# Fitting a nanobody to a STAS domain

How does a binder cover a hydrophobic patch of β-sheet when charged side chains lie all around it? Burying nonpolar surface is favorable, but taking water from a charge is costly unless a partner replaces it. That is the problem posed by this site on a STAS domain-containing protein from Planctomycetota.

Target sequence: MTDSGPILQIYSTGPMTVLGFGGREILDQLDIGACRSEIIALVKEHSTEKLAFDLTGVKLVPSGMLGLLASLRQLNVEVHVCNPSDDVREVLEVTKLDQILQVYDVEIEKGEQ

Starting nanobody: DVQLVESGGGLVQPGGSLRLSCAASGRILSNALLGWFRQAPGKEREFIGAIGWGSGTRYYALSEKGRFTISRDNSKNTLYLQMNSLRPEDTAVYYCAADDRGGVTRPSDYDYWGQGTLVTVSS

Predicted starting complex, target first:
Amino acid sequence: MTDSGPILQIYSTGPMTVLGFGGREILDQLDIGACRSEIIALVKEHSTEKLAFDLTGVKLVPSGMLGLLASLRQLNVEVHVCNPSDDVREVLEVTKLDQILQVYDVEIEKGEQ
Amino acid sequence: DVQLVESGGGLVQPGGSLRLSCAASGRILSNALLGWFRQAPGKEREFIGAIGWGSGTRYYALSEKGRFTISRDNSKNTLYLQMNSLRPEDTAVYYCAADDRGGVTRPSDYDYWGQGTLVTVSS
């Protein structure tokens, strides 16, 4: 059991909820079920309609995590993948996940409030 | 409905700075996303940046790399764009836009638009 604190970094919540992976480069040790449960709770609590993941700095996303991202569309939310590396972007294209996820580059700064 | 009016455009020398304002009227919901776009002649509208009106979370196009800063003053219902180190390729009409349901960077996702303000960077 990896007890490394929160898996997901919350940038903002609301109709658009933006999450990051805390500077992790490789997402292979994440508990997929825990991630999904936390995300579902955020979507429900904040009435989220758009769910964005900041992959800045992430070099490797295992297939289980890609499957999680795709499955989140079952919550009737748009799923956005921001700032994927060239390697991750190629995987999204080969798997055709870029056809069901919104993929784009953007610098994200958390609010100063 | 929201109405947006840009101001602050004009002629500036390369290396200069300019601050654009977008006065918003009407009800701006805390969940709205307000953003800046620009369109150079013969080109498509290009995303510059946006801010979550309630959250204050800021989003910037990677191509601008810290030259541009978005801010807001909720008491005046005004969005700002501070542009520094301006270059001739920054010449464009700059637009303010508002969105409540869509992606951050695509113009088609924004429901409300201002008329635009012209910025010319020339020596």

Every structure and binding outcome here is computed; nothing has been measured.

At the outset, binder Arg58 and Tyr60 pair their backbones with target Glu109 and Glu107, while the nanobody's CDR3 loop reaches target Met16, Lys50 and Tyr104. Each mutant is built on, and compared with, the best design so far, called the incumbent.

## 1. Gly102His

When Gly102His is modeled, the complex is destabilized. The CDR3 glycine hydrogen-bonds through its backbone to target Lys50, whereas the mutant has no reliable placement. A ring may be too bulky here.

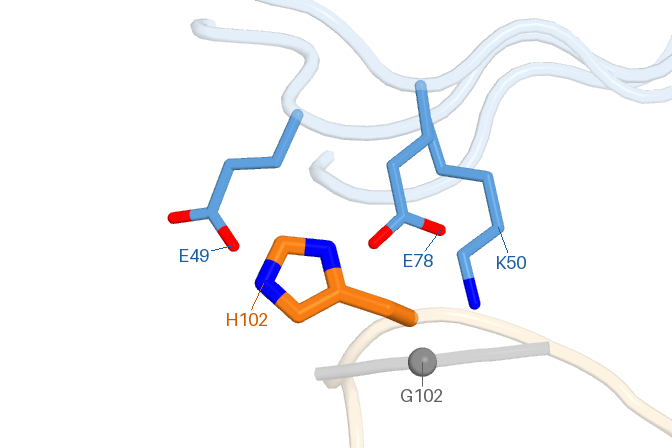
Gly102His beside target Glu49, Lys50 and Glu78, with the old residue gray, the new orange and the target's blue. Only one of the repeated predictions is pictured each time, with dashes for its possible hydrogen bonds; the description keeps to bonds found in a majority of the models.

## 2. Tyr59Thr

With Tyr59Thr in place, predicted binding is weaker than the incumbent's. This CDR2 tyrosine rests on target Val18, Val106 and Ile108. Threonine is probably too short to cover that hydrophobic patch, and the mutant's docking is uncertain.

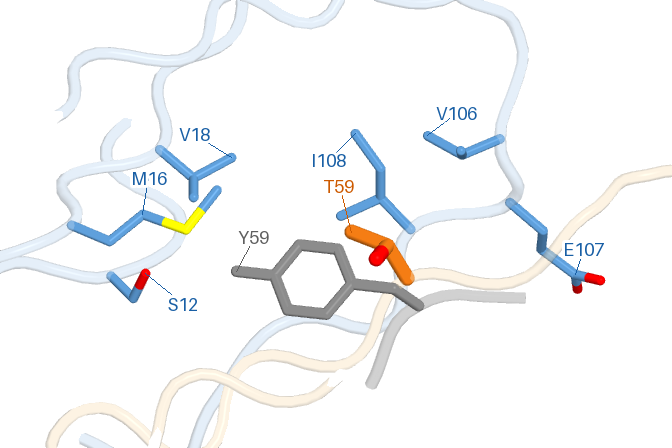
Tyr59Thr with target Val18, Val106 and Ile108.

## 3. Tyr59Phe and Ser108Glu

Given Tyr59Phe and Ser108Glu, the binder is predicted to outperform the incumbent. The ring keeps target Val106 and Ile108, though not Val18, while CDR3 position 108 makes no consistent contact before or after. Shedding a hydroxyl may suit the nonpolar patch, but this pair cannot assign credit. Both changes carry forward.

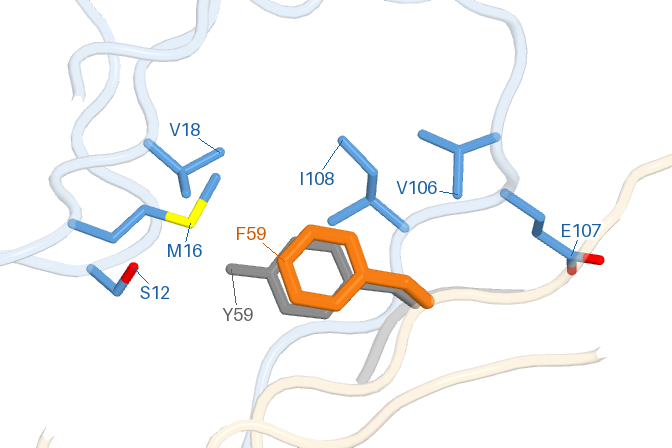
Tyr59Phe with target Val18, Val106 and Ile108.

## 4. Gly102Pro and Asp109Gly

Introducing Gly102Pro and Asp109Gly lowers predicted affinity. Proline leans on target Glu78 and Gln102 but loses the backbone bond to Lys50. Binder position 109 gives up a glancing contact with target Gln102, and binder Leu33 gains target Met16. The added packing may not repay the lost bond or altered loop flexibility.

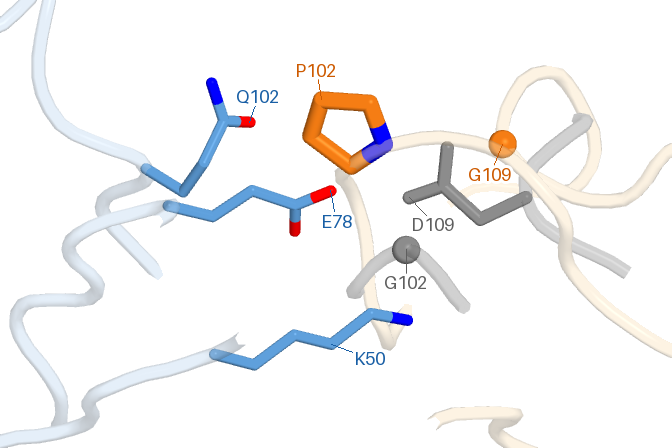
Gly102Pro and Asp109Gly with target Lys50, Glu78 and Gln102.

## 5. Thr57Tyr

On this prediction, Thr57Tyr would make binding much weaker. The CDR2 threonine only grazes target Ser12 and the stretch from Ile108 to Gly111. The mutant finds no convincing position, perhaps because a large ring crowds the neighboring backbone pairing.

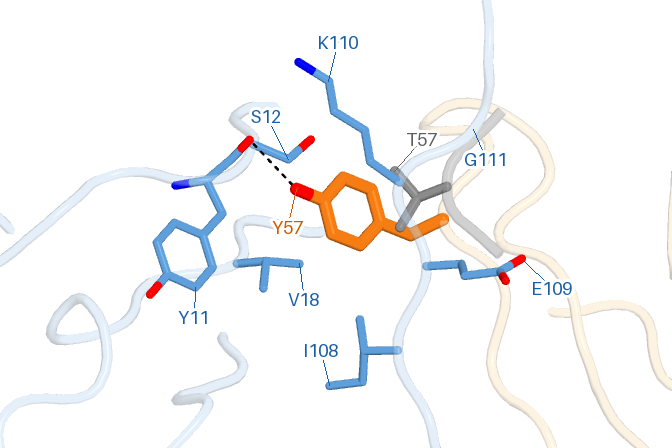
Thr57Tyr with target Tyr11, Ser12 and Ile108 through Gly111.

## 6. Arg58Lys and Phe59Tyr

Modeling Arg58Lys with Phe59Tyr destabilizes the complex. Lysine keeps the backbone bond to target Glu109 but not arginine's salt bridge, and tyrosine still covers target Val106 and Ile108. Binder Asp99 also loses its bridge to target Lys50. The missing ion pairs may explain the decline, though either change could be responsible.

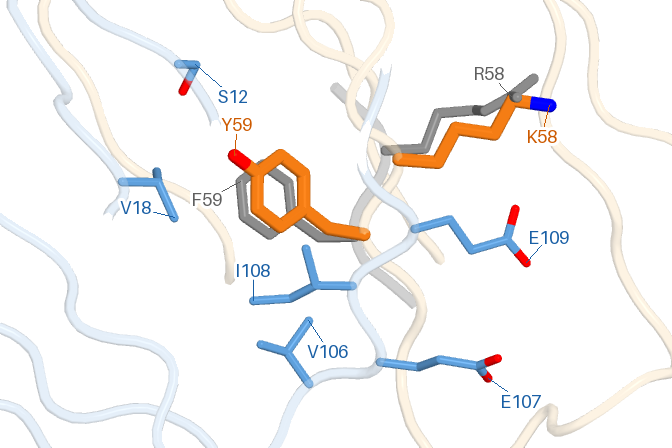
Arg58Lys and Phe59Tyr with target Val106, Ile108 and Glu109.

## 7. Phe59His

With Phe59His, computed binding is far weaker than the incumbent's. Phenylalanine's packing against target Val106 and Ile108 gives way to an unresolved complex. Histidine is aromatic too, but presumably too polar for these aliphatic neighbors.

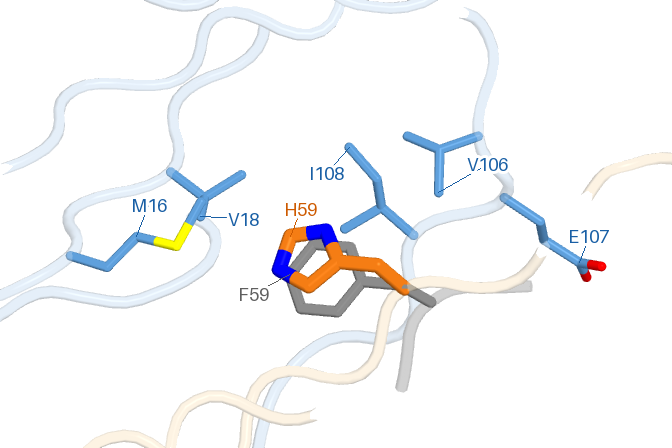
Phe59His with target Met16, Val18, Val106 and Ile108.

## 8. Phe59Tyr and Asp99Asn

Assessed with Phe59Tyr and Asp99Asn, the modeled binder falls far short of the incumbent. A hydroxyl returns to the ring that covers target Val106 and Ile108, and CDR3 loses the charge that pairs with target Lys50. Both could hurt, and no dependable structure emerges to show how.

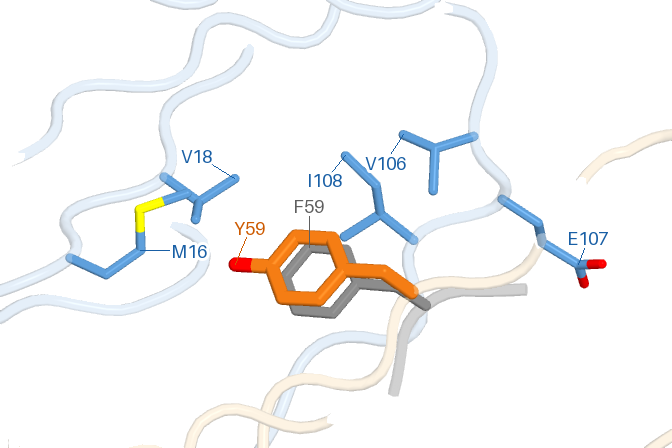
Phe59Tyr with target Met16, Val18, Val106 and Ile108.

## 9. Arg58Lys

Introducing Arg58Lys alone raises predicted affinity. Lysine retains both the backbone bond and the salt bridge to target Glu109, and now also packs against it. Binder Arg101 gains a bridge to target Glu78, while binder Thr105 leaves target Tyr104. The change joins the incumbent.

This design differs from mutant 6 only at position 59, so in this background the predictions prefer phenylalanine to tyrosine.

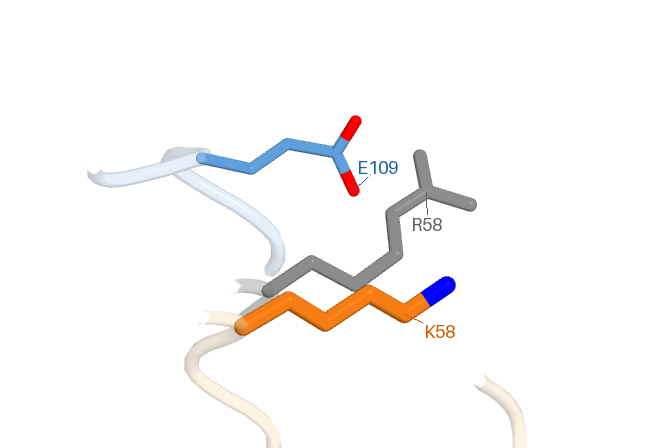
Arg58Lys with target Glu109.

## 10. Gly102Leu

Gly102Leu would, on this prediction, weaken binding. The glycine backbone now bonds to target Glu78; leucine merely brushes target Lys50, Glu78 and His80, and binder Arg101 loses its salt bridge. A side chain here seems to disturb the loop's approach.

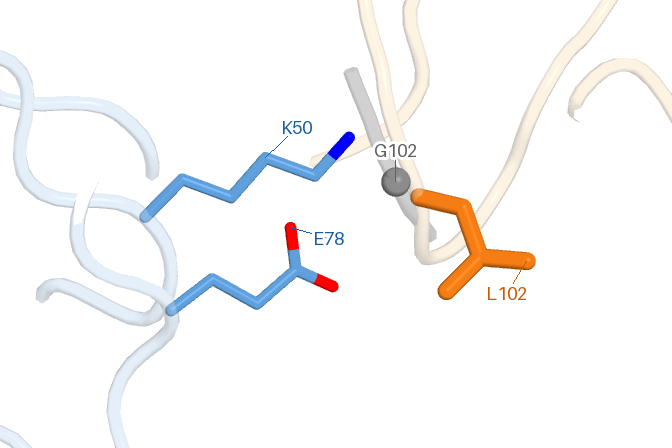
Gly102Leu with target Lys50 and Glu78.

## 11. Phe59Val and Val104Leu

When Phe59Val and Val104Leu are modeled, the complex is greatly destabilized. Valine keeps target Val106 and Ile108 but loses Met16, which the CDR3 leucine picks up alongside target Tyr104. The nanobody shifts, forming salt bridges to target Glu78 and Lys50 while losing hydrogen bonds to Glu49 and Ser12. Removing the ring is a plausible cause, though it is not isolated here.

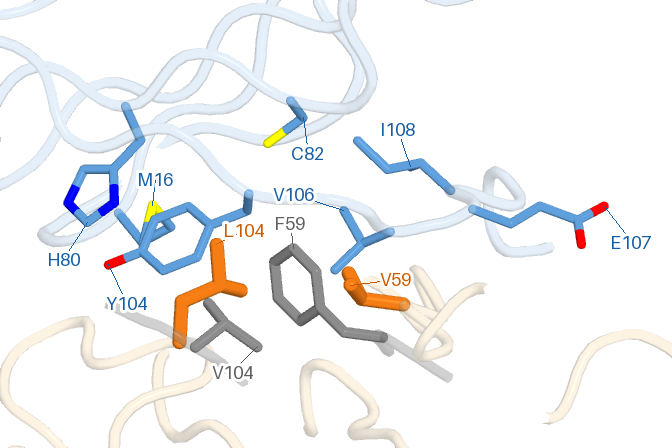
Phe59Val and Val104Leu with target Met16, Tyr104, Val106 and Ile108.

## 12. Lys58Gly and Gly103Gln

With Lys58Gly and Gly103Gln in place, predicted binding is about the same as the incumbent's. Position 58 keeps only its backbone bond to target Glu109. In CDR3, where glycine made little contact, glutamine hydrogen-bonds to target Gln102 and packs against it and Tyr104. Gain and loss may cancel, and the incumbent stays.

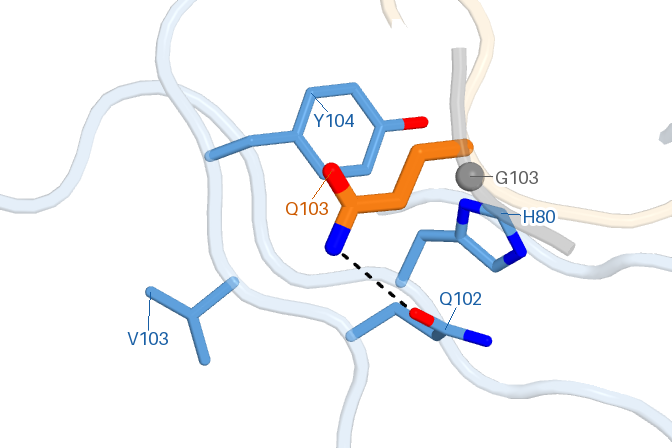
Gly103Gln with target His80, Gln102 and Tyr104.

## 13. Arg101Gly and Val104Ile

Carrying Arg101Gly and Val104Ile, the binder is expected to underperform the incumbent. Isoleucine adds target Met16 to valine's contact with Tyr104, but glycine surrenders the packing and salt bridge with target Glu78. That loss may outweigh the extra hydrophobic contact.

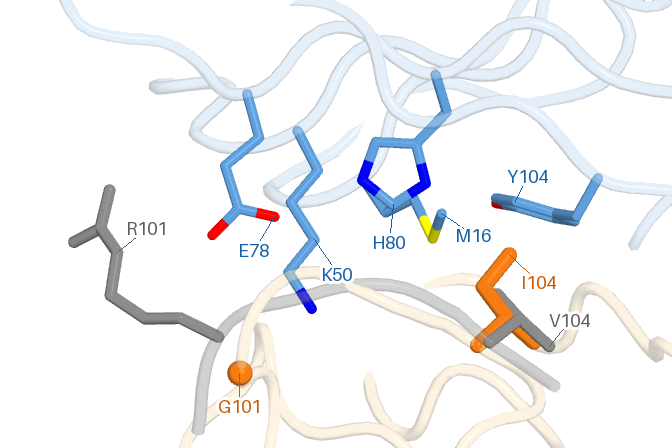
Arg101Gly and Val104Ile with target Met16, Glu78 and Tyr104.

## 14. Lys58Tyr and Thr105Met

Introducing Lys58Tyr and Thr105Met lowers computed affinity. Tyrosine preserves the backbone bond to target Glu109 and reaches Gly111, but cannot form the salt bridge. CDR3 position 105 trades target Val106 for Tyr104, and binder Arg101 loses its bridge to target Glu78. Again, new packing seems a poor exchange for charge pairing.

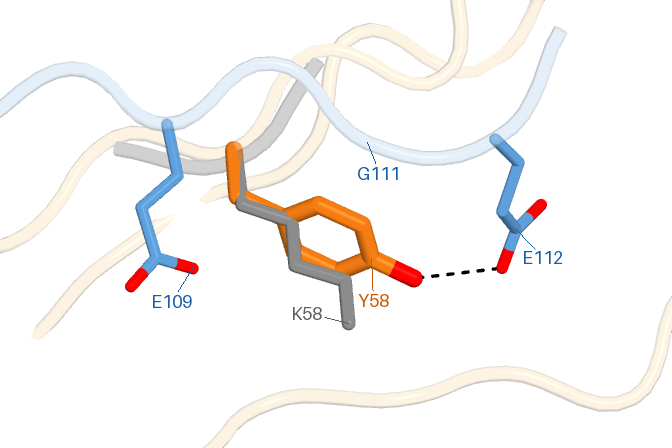
Lys58Tyr with target Glu109, Gly111 and Glu112.

## 15. Phe59Asp

By this prediction, Phe59Asp would make binding far weaker. The ring lies on target Met16, Val106 and Ile108, and the mutant cannot be placed with confidence. A carboxylate there would probably lose water without finding a compensating partner.

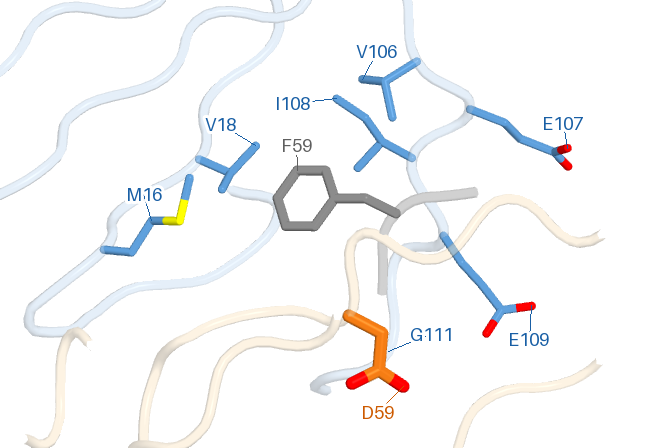
Phe59Asp, laid onto the earlier design's pose, with target Met16, Val106 and Ile108.

## 16. Arg101Lys and Gly102Glu

Modeled together, Arg101Lys and Gly102Glu destabilize the complex. Lysine fails to keep arginine's bridge to target Glu78, and glutamate replaces a backbone bond to that same residue with a nearby negative charge. Binder Thr105 regains target Tyr104, while binder Lys58 stops packing against target Glu109. Repulsion and the lost bonds may both contribute.

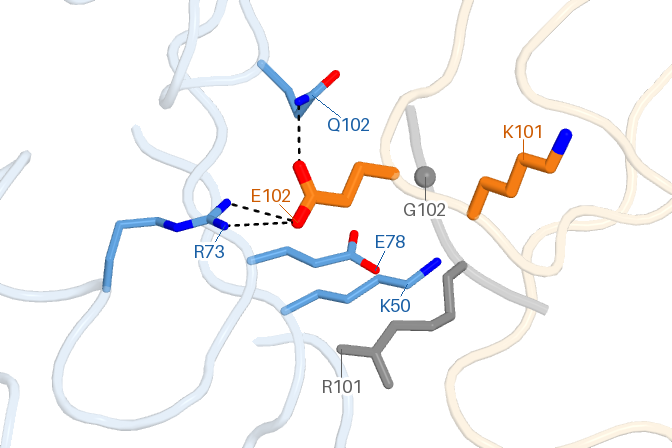
Arg101Lys and Gly102Glu with target Lys50, Arg73 and Glu78.

## 17. Phe59Lys

With Phe59Lys in place, expected binding is much weaker than the incumbent's. Lysine abandons target Met16, Val106 and Ile108 for Tyr104. The backbone pairing slips by two residues, so binder Lys58 and Tyr60 now meet target Glu107 and Asp105. The patch appears to reject either charge.

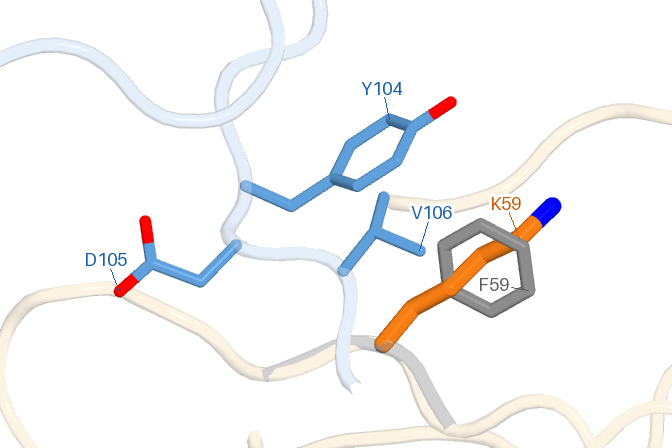
Phe59Lys, with the old binder laid onto the new pose, beside target Tyr104, Asp105 and Val106.

## 18. Val104Phe

Assessed with Val104Phe, the binder is predicted to outperform the incumbent. Valine reaches only target Tyr104, whereas phenylalanine also meets Met16, His80 and Cys82, probably filling that surface more completely. The nanobody shifts, giving up hydrogen bonds to target Glu49 and Ser12. In return, binder Thr57 contacts target Tyr11, binder Phe59 reaches target Val18, and binder Leu62 pairs its backbone with target Asp105. The change is kept.

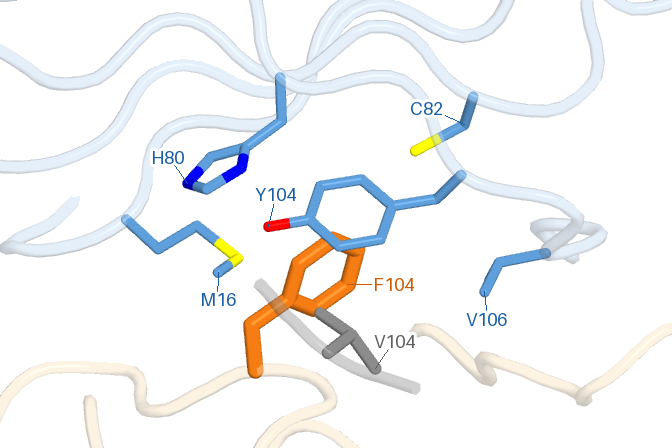
Val104Phe with target Met16, His80, Cys82 and Tyr104.

## 19. Arg101Lys and Gly103Leu

Introducing Arg101Lys and Gly103Leu lowers modeled affinity. Position 101 now only skims the target with either side chain. Leucine replaces glycine's backbone bond to target Lys50 with packing, and binder Phe104 exchanges target His80 and Cys82 for Val106. The leucine may unseat its neighbor, although the two changes are not separated.

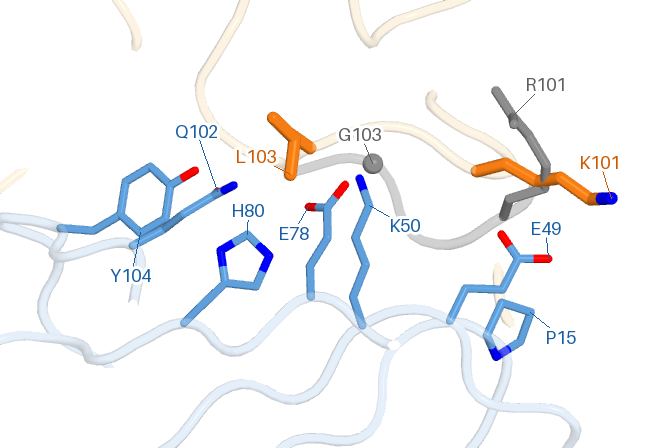
Arg101Lys and Gly103Leu with target Lys50, His80 and Tyr104.

## What this target wants

The best design is mutant 18, which carries Arg58Lys, Tyr59Phe, Val104Phe and Ser108Glu. It is predicted to bind far better than the starting nanobody, through a confidently modeled interface.

Final nanobody: DVQLVESGGGLVQPGGSLRLSCAASGRILSNALLGWFRQAPGKEREFIGAIGWGSGTKFYALSEKGRFTISRDNSKNTLYLQMNSLRPEDTAVYYCAADDRGGFTRPEDYDYWGQGTLVTVSS

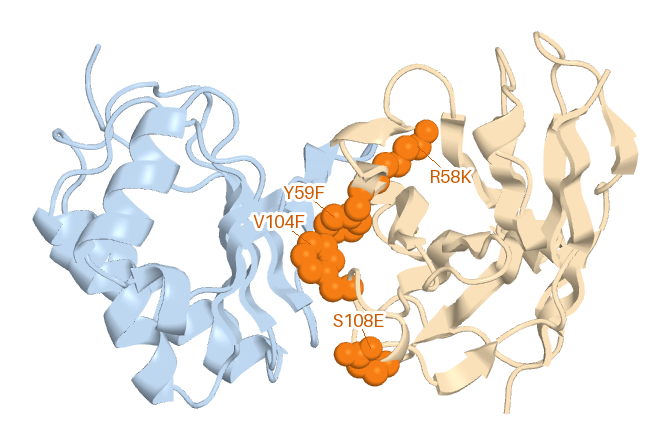
The final complex, with the target pale blue, the binder pale orange and the changed side chains as orange spheres.

The predictions favor two hydrophobic rings on the binder: Phe59 over target Met16, Val18, Val106 and Ile108, and Phe104 against target Met16, His80, Cys82 and Tyr104. Beside them, binder Lys58, Tyr60 and Leu62 pair their backbones with target Glu109, Glu107 and Asp105. Lysine is preferred to arginine at 58, although its salt bridge is absent from the final model. Binder Glu108 has no demonstrated role.

They also favor polar partners for target Lys50, finally supplied by the backbone of binder Gly103 and the carboxylate of binder Asp109. Such partners switch between models, so they need rechecking after each change.

On the binder, the predictions argue against small, polar or charged residues at 59 and a bulky ring at 57. They also favor leaving Gly102 alone, since every mutant that replaces it, singly or in a pair, is computed to bind more weakly.